Side-chain changes in an antibody Fv modelled against a MoaD/ThiS family protein

The site on this MoaD/ThiS family protein from Micrococcales posed a problem of mixed chemistry. Glutamates and an arginine lay beside leucines across a strand, a loop and a helix, so a binder had to cover nonpolar surface without burying charged or polar groups unpartnered. All structures and binding outcomes here were predictions from modelled interfaces, not measurements.

Target sequence: MAMLIRYFAAASAATGIEEETLELERELTLGQLESLLGERHPGDAGSANRSTAGSGGPSGRIGGRRALSDVLTRCSFLRNGAATTDRSTVLAPTDSIDVLPPFAGG

Starting Fv: VH: QVQLVQSGAEVKKPGASVKVSCKASGYTSKFVFINWVRQAPGQGLEWMGEIFISNGDTYYDEKFQGRVTMTRDTSISTAYMELSRLRSDDTAVYYCARSSLITGQGFGYWGQGTTVTVSS VL: DIQMTQSPSFLSASVGDRVTITCRASQSVGKSFAWYQQKPEKAPKRLIYKASTLASGVPSRFSGSGSGTEFTLTISSLQPEDFATYYCQQVRRRPPTFGQGTKLEIK

Folding the sequences together gives this model.
Amino acid sequence: MAMLIRYFAAASAATGIEEETLELERELTLGQLESLLGERHPGDAGSANRSTAGSGGPSGRIGGRRALSDVLTRCSFLRNGAATTDRSTVLAPTDSIDVLPPFAGG
Amino acid sequence: QVQLVQSGAEVKKPGASVKVSCKASGYTSKFVFINWVRQAPGQGLEWMGEIFISNGDTYYDEKFQGRVTMTRDTSISTAYMELSRLRSDDTAVYYCARSSLITGQGFGYWGQGTTVTVSS
Amino acid sequence: DIQMTQSPSFLSASVGDRVTITCRASQSVGKSFAWYQQKPEKAPKRLIYKASTLASGVPSRFSGSGSGTEFTLTISSLQPEDFATYYCQQVRRRPPTFGQGTKLEIK
């Protein structure tokens, strides 16, 4: 069973991908998911992260990605297509989550 | 780099309890499990249970249900395993091992092990 | 519980040999499967996860394959430092169970 995460606009730019699938050992709240995604996509804070920039999604850019955690502070989320704002909402492992920065209409 | 450092060796008498600690250092995350695995002399690896660091939820193997308690103190990045009503066949090396919330990855980081000897 | 059975339990081989260790699960575990190396008086070290992904810092002579119920660990050219006991593990379901181990001795 897998959770689908879709990244839009600035969130996609930060991660370098449009979507990913996560198979998780347990249910998370939306707030916990935010923290997990931020850990997964720390961005390029300088030369220390330069080695991963060349493998970044379709952009192909070297370095300069924002940490997803910074982008997430202004994002809204859809859970299975429905707006979800309460960070204590428990997500199912099979949910689909859309990450919408303000520029994506979020 | 993540490092797990365990408490020192213990010698116990039958009927006693032992509490082993496992301190994480380096890059830490609360979206991990700390697993406890033991190995009796000359034997294989035996999983005892796990604790999810974010909220303290536990899952114990049935063999140890009722005798094992796993806890954590996130303020000092330390997990604990307590085994009660010890008997001689609990003599083993006890390991803590970290696993990810992401499935399929097994146990990527292990403590050095804590020898617990139970003898009369 | 999912039982993991390793074969062989004991193996003796020479430096430079190709070594294969197999592990069978009593029910499908997909690719939720790992291999570990344990040297005497040391903690286990993860070699392979997700059945075939090489862990960071593990020499490329190690490889893993398989899915479902049948898995193999291969050492393409055995080195003196590969003397150890090897364990498989399924991590599909709790309890995550280990195989009984394969002790590899170098001649």

Numbering is sequential along each chain. Binder residues are marked HC (heavy chain) or LC (light chain), and unmarked residues belong to the target.

At the start, HC Ser29 and HC Phe31 met the helix, HC Phe33, HC Phe52 and HC Asp57 surrounded Arg26, and CDR-H3 lay along the stretch from Leu22 to Leu28. Each variant was made from and compared with the current lead, initially this Fv.

HC T103H changed a CDR-H3 threonine that hydrogen-bonded to Glu23 and lay against Glu23, Leu24 and Glu25. Per the model, it probably left recognition of the target intact. Histidine kept the backbone pairing with Glu23 and traded the other hydrogen bonds for one to Glu25, apparently an even exchange. The threonine was retained.

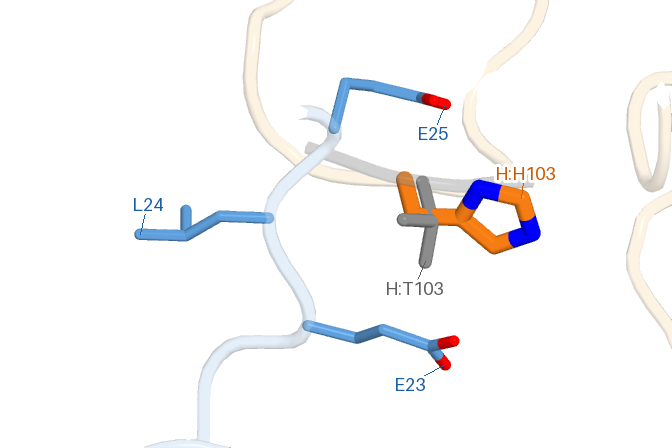
HC T103H is shown with Glu23, Leu24 and Glu25, with the old side chain gray, the new one orange and target residues blue. Dashes in these pictures mark polar contacts in a single prediction; only those that persist from model to model count as bonds in the text.

HC S54A removed the hydroxyl from a CDR-H2 serine that only grazed Gln32. Predicted engagement of the target waned. The variant could not be placed reliably on the target, so no contacts were available to explain the loss.

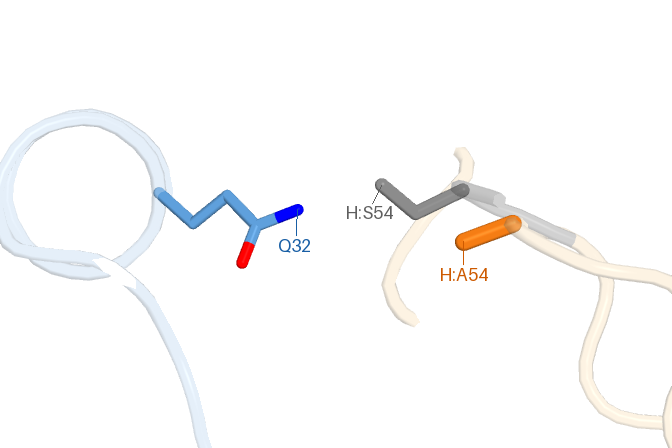
HC S54A is shown beside Gln32.

HC S54W put a large aromatic ring at the same position near Gln32. With this change, the Fv was expected to be an essentially unchanged partner. Tryptophan rested against Gln32, suggesting that there was room for bulk but little reward for it, and serine stayed.

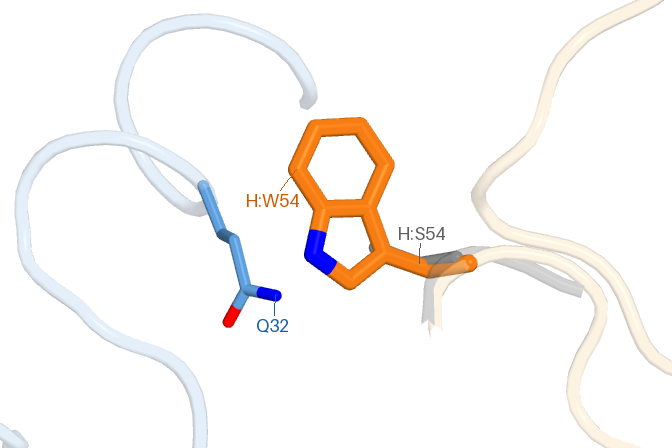
HC S54W is shown beside Gln32.

LC R92L replaced a CDR-L3 arginine that had no lasting contact with the target. Its predicted effect on binding was strongly favorable, and the variant became the current lead. Leucine packed against Met1 and Pro93, and its backbone hydrogen-bonded to that of Glu27. The pose also shifted: HC Glu50 formed a salt bridge with Arg26, and HC Phe33 and HC Phe52 reached Gln32. In exchange, HC Ser29 lost its hydrogen bond to Glu39, HC Phe31 left Gln32, and HC Phe33 left Glu25. The gain probably reflected both the fit of leucine to a nonpolar patch and this wider rearrangement.

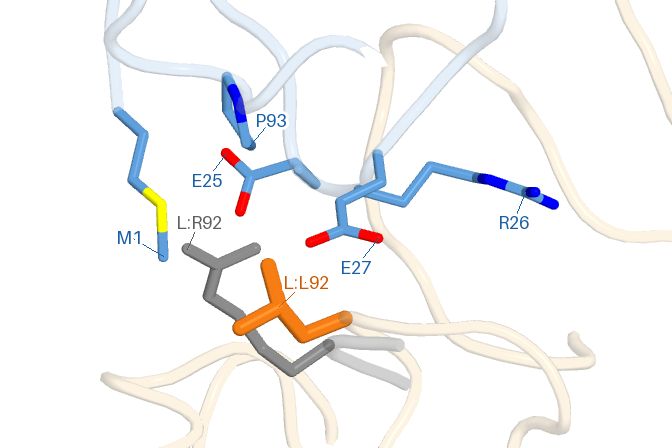
LC R92L is shown with Met1, Glu25, Arg26, Glu27 and Pro93, with the old binder laid onto the new pose.

HC F31Q exchanged a CDR-H1 ring lying against Ser35, Leu36 and Glu39 for an amide. The binder bearing it outperformed the current lead in the model and took its place. Glutamine preserved that packing and added hydrogen bonds to Ser35 and the Leu36 backbone, while HC Ser29 regained its bond to Glu39. This partly polar helix face seemed to suit a side chain able both to pack and to hydrogen-bond.

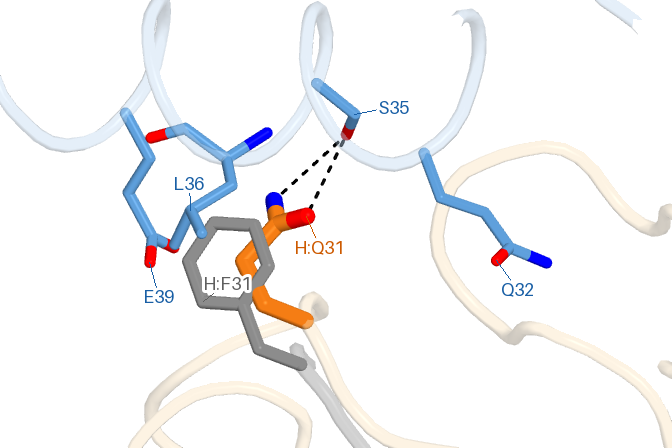
HC F31Q is shown with Gln32, Ser35, Leu36 and Glu39.

HC Q31N + HC G104N shortened that glutamine and added a side chain to a CDR-H3 glycine that brushed Glu25. The modelled interface was plausibly less stable. HC Asn31 hydrogen-bonded to Ser35, Glu39 and the Leu36 backbone but packed only against Ser35, and HC Asn104 made no sustained contact. Reduced packing or the loss of glycine's flexibility could have been responsible, but the changes were not tested separately.

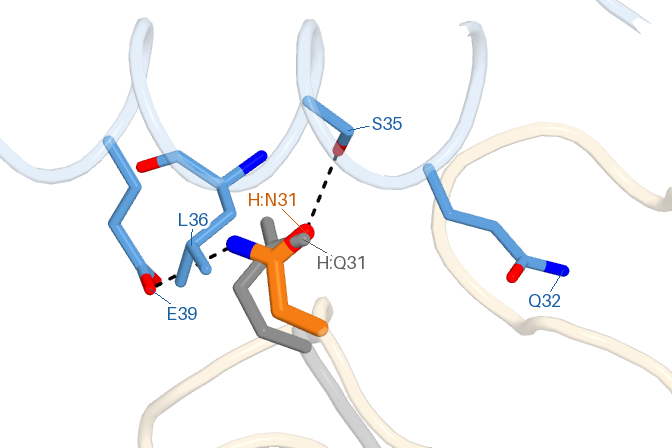
HC Q31N is shown with Gln32, Ser35, Leu36 and Glu39.

HC L101Y enlarged a CDR-H3 leucine that sat against Arg26, Leu28 and Gln32. According to the model, this probably impaired recognition. Tyrosine touched Leu24, Arg26, Leu28 and Leu36 and paired its backbone with that of Glu25. HC Phe33 gained contact with Leu28, but HC Ile102 lost Leu36. The ring may have crowded its neighbour at a cost that the added contacts did not repay.

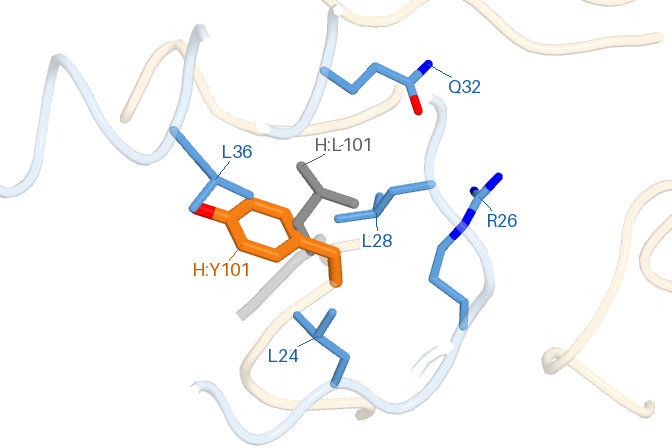
HC L101Y is shown with Leu24, Arg26, Leu28, Gln32 and Leu36.

HC L101I replaced the same leucine with its beta-branched isomer. Computed engagement persisted about unchanged. Isoleucine held Leu28 and Gln32 but not Arg26, which suggested that packing against the arginine was dispensable here. The change was not carried forward.

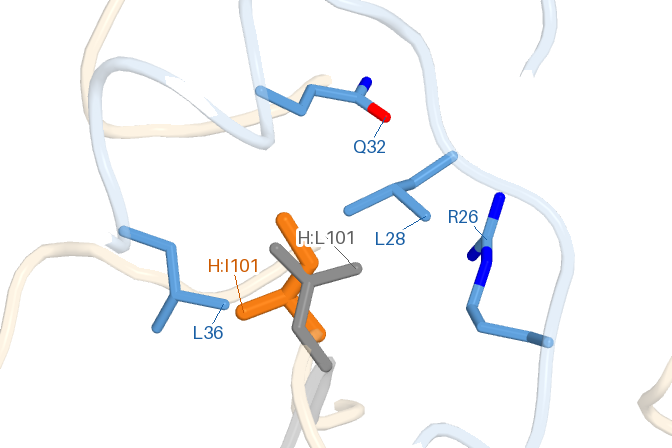
HC L101I is shown with Arg26, Leu28, Gln32 and Leu36.

HC Q31R introduced a positive charge where glutamine hydrogen-bonded to Ser35 and the Leu36 backbone. The Fv was predicted to become a much looser partner. Arginine formed a salt bridge with Glu39 and still lay against Leu36 and Glu39, but the glutamine's hydrogen bonds and its packing against Ser35 were gone. The ion pair was probably a poor substitute for that close fit.

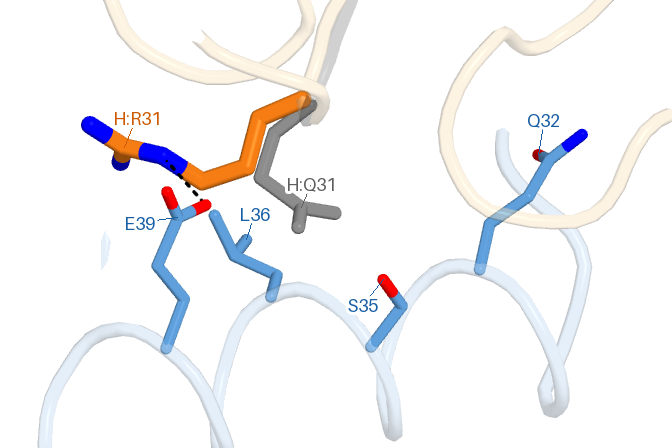
HC Q31R is shown with Gln32, Ser35, Leu36 and Glu39.

HC I102V trimmed a CDR-H3 isoleucine in contact with Leu36. The computed effect on binding was essentially null. Valine still reached Leu36, so the extra carbon appeared to contribute little. The current lead kept isoleucine.

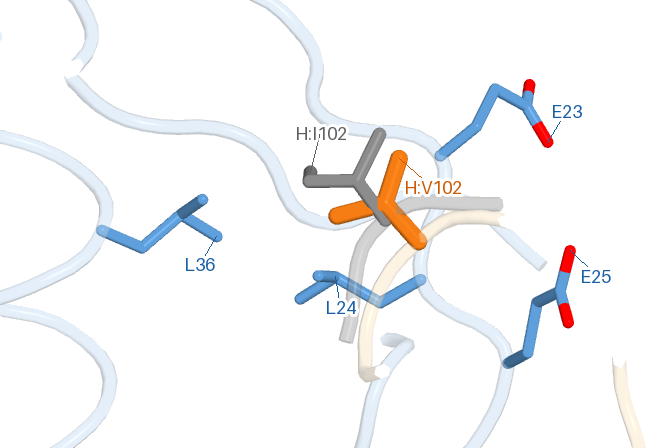
HC I102V is shown with Glu23, Leu24, Glu25 and Leu36.

HC F52L removed a CDR-H2 ring that covered Gln32 and Ser35. This binder underperformed the current lead by a wide predicted margin. Leucine touched only Gln32, HC Gln31 lost its packing against Ser35 and its bond to the Leu36 backbone, and HC Ser29 released Glu39. New hydrogen bonds from HC Gln31 to Glu39, HC Ile102 to Glu25 and LC Arg94 to Gln32 did not compensate. The flat ring may have kept CDR-H1 aligned on the helix.

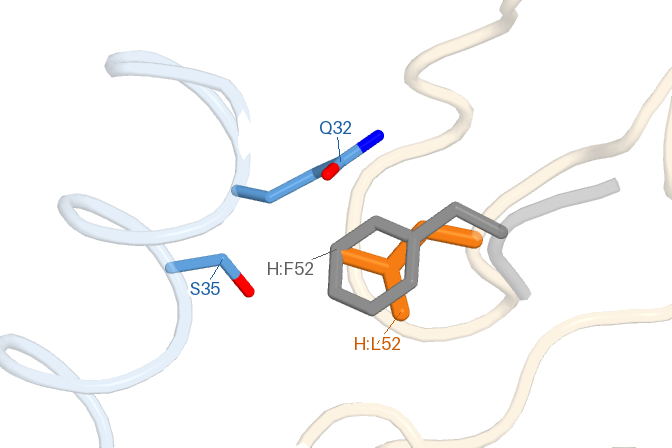
HC F52L is shown with Gln32 and Ser35.

HC K30T + HC L101P changed a CDR-H1 lysine that skimmed Glu39 and the leucine lying against Arg26, Leu28 and Gln32. The modelled interface was plausibly more stable, and both changes entered the current lead. Threonine likewise only skimmed Glu39. Proline packed against Arg26, Leu28 and Leu36 and accepted a backbone hydrogen bond from Glu25, while HC Phe33 reached Leu28. Tyrosine had made similar contacts, but compact proline did so without displacing HC Ile102 from Leu36 and may also have stiffened the loop. Neither change could be credited alone.

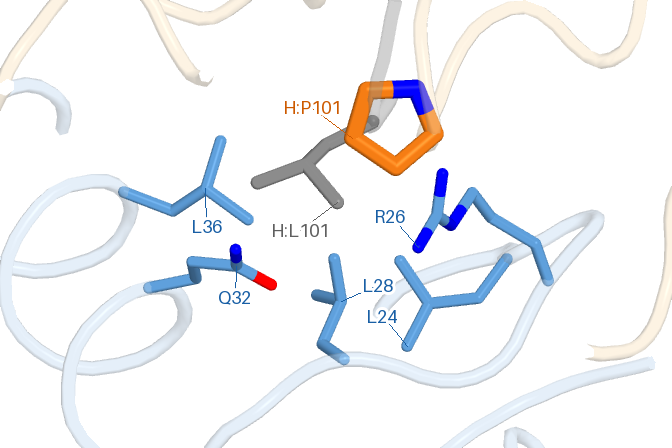
HC L101P is shown with Leu24, Arg26, Leu28, Gln32 and Leu36.

LC P95T replaced a CDR-L3 proline with no persistent target contact. Per the model, recognition probably remained intact. Threonine also stayed clear of the target, consistent with a peripheral position, although LC Arg94 now touched Val90. The proline was retained.

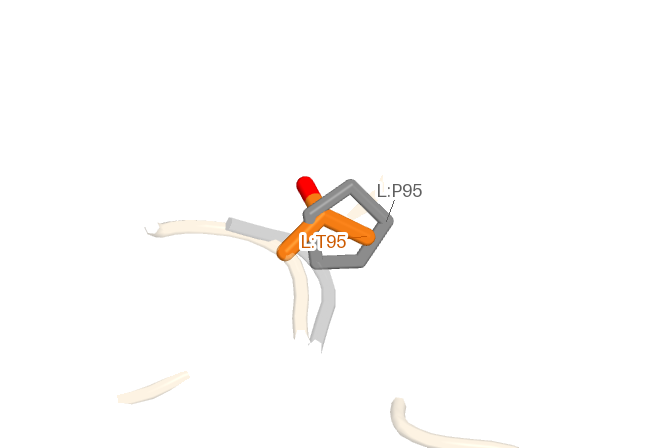
LC P95T is shown with no target residue near enough to be drawn.

HC N55H altered a CDR-H2 asparagine in glancing contact with Gly31, Gln32 and Ser35. Predicted engagement held at about the same level. Histidine settled against Ser35, apparently too small an addition to matter, and was not adopted.

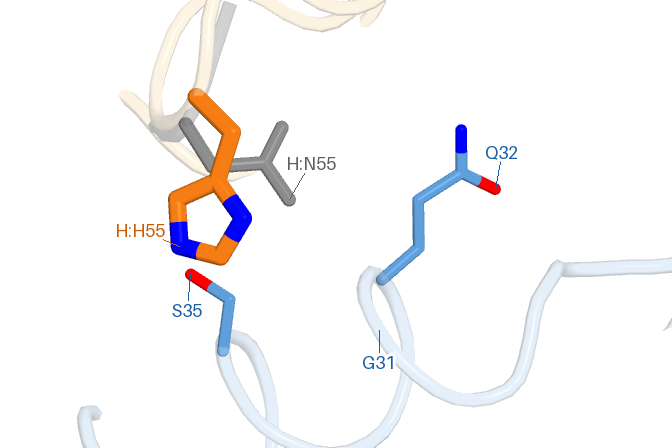
HC N55H is shown with Gly31, Gln32 and Ser35.

LC S32W enlarged a CDR-L1 serine that lay against Glu25 and hydrogen-bonded to its backbone. The resulting Fv was expected to be a far looser partner. No dependable pose emerged, so any explanation was tentative, but tryptophan lacked the hydroxyl and may have been too large to fit beside Glu25.

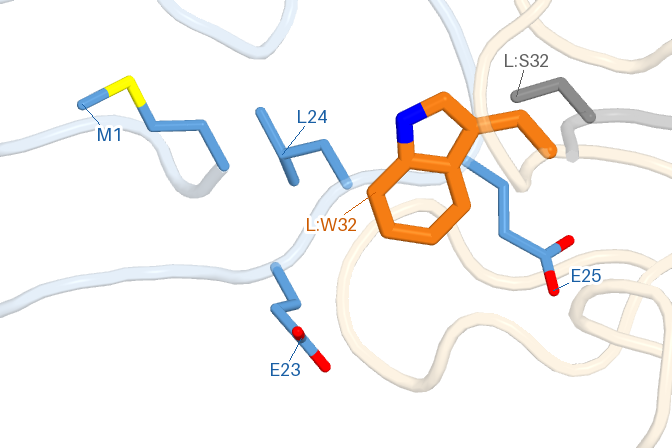
LC S32W is shown with Met1, Glu23, Leu24 and Glu25.

LC R93H replaced a CDR-L3 arginine that packed against Glu27 and formed a salt bridge with it. The predicted effect on binding was about null. Histidine kept the packing and hydrogen-bonded to Glu27, implying that a polar partner could serve without a full charge. Arginine stayed in the current lead.

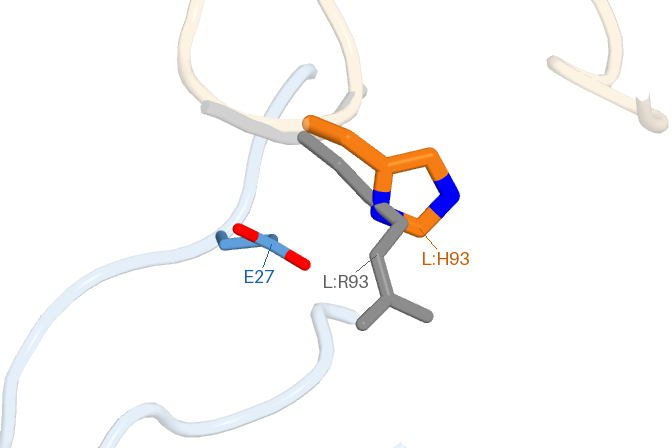
LC R93H is shown beside Glu27.

HC S100F + LC R94W placed aromatic rings at a CDR-H3 serine that grazed Glu25 and a CDR-L3 arginine close to the like-charged Arg26. In the model, this binder fell far short of the current lead. Phenylalanine only brushed Arg26, whereas tryptophan spread over Arg26, Glu27, Leu28, Thr29, Gln32 and Val90 and made a backbone hydrogen bond to Glu27. These contacts did not explain the loss. Crowding or burial of polar groups was possible, and either change could have been responsible.

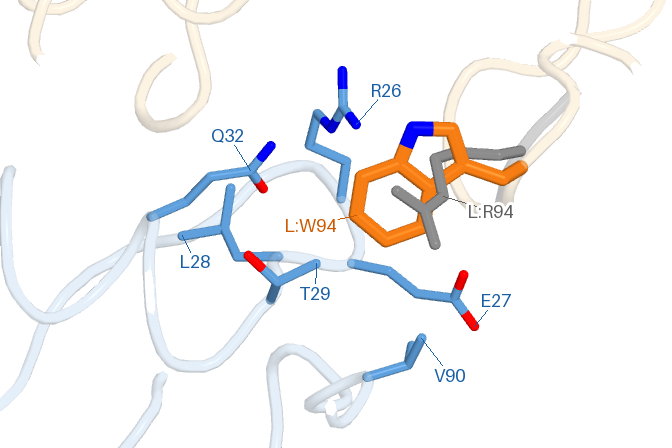
LC R94W is shown with Arg26, Glu27, Leu28, Thr29, Gln32 and Val90.

The best design overall carried HC K30T + HC F31Q + HC L101P + LC R92L. It was predicted to bind far better than the starting Fv, and its interface was modelled with confidence.

Final Fv: VH: QVQLVQSGAEVKKPGASVKVSCKASGYTSTQVFINWVRQAPGQGLEWMGEIFISNGDTYYDEKFQGRVTMTRDTSISTAYMELSRLRSDDTAVYYCARSSPITGQGFGYWGQGTTVTVSS VL: DIQMTQSPSFLSASVGDRVTITCRASQSVGKSFAWYQQKPEKAPKRLIYKASTLASGVPSRFSGSGSGTEFTLTISSLQPEDFATYYCQQVLRRPPTFGQGTKLEIK

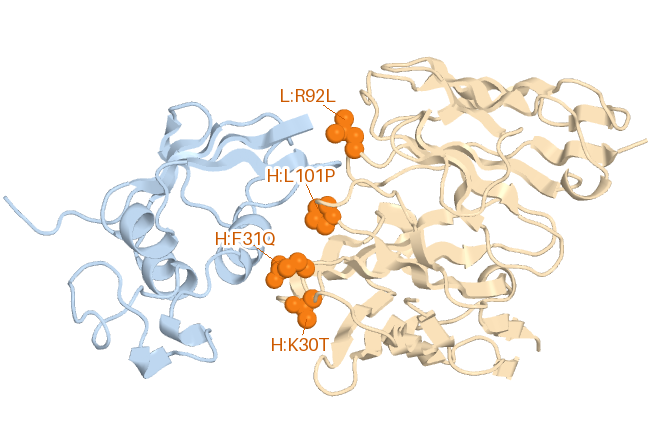
The final complex is shown with the target pale blue, the binder pale orange and the side chains that differ from the start as orange spheres.

The predictions favored a binder that held both the Glu25 to Leu28 loop and the adjacent helix. At the loop, they favored nonpolar LC Leu92 against Met1 and Pro93, acidic HC Glu50 opposite Arg26, small polar LC Ser32 beside Glu25, and a charged or hydrogen-bonding partner for Glu27 at LC position 93. The CDR-H3 backbone added hydrogen bonds to Glu25. At the helix, they favored a neutral amide with glutamine's reach at HC position 31 and an aromatic ring at HC position 52, with HC Phe33 spanning loop and helix. Compact nonpolar residues at HC positions 101 and 102 suited Leu28 and Leu36, although proline was assessed only together with HC Thr30.

The predictions disfavored large rings at HC position 101 and LC position 32, arginine at HC position 31, leucine at HC position 52, alanine at HC position 54, and the pairs HC Q31N + HC G104N and HC S100F + LC R94W. A new salt bridge or broader packing did not by itself improve predicted binding, particularly when it came at the expense of existing contacts with the helix.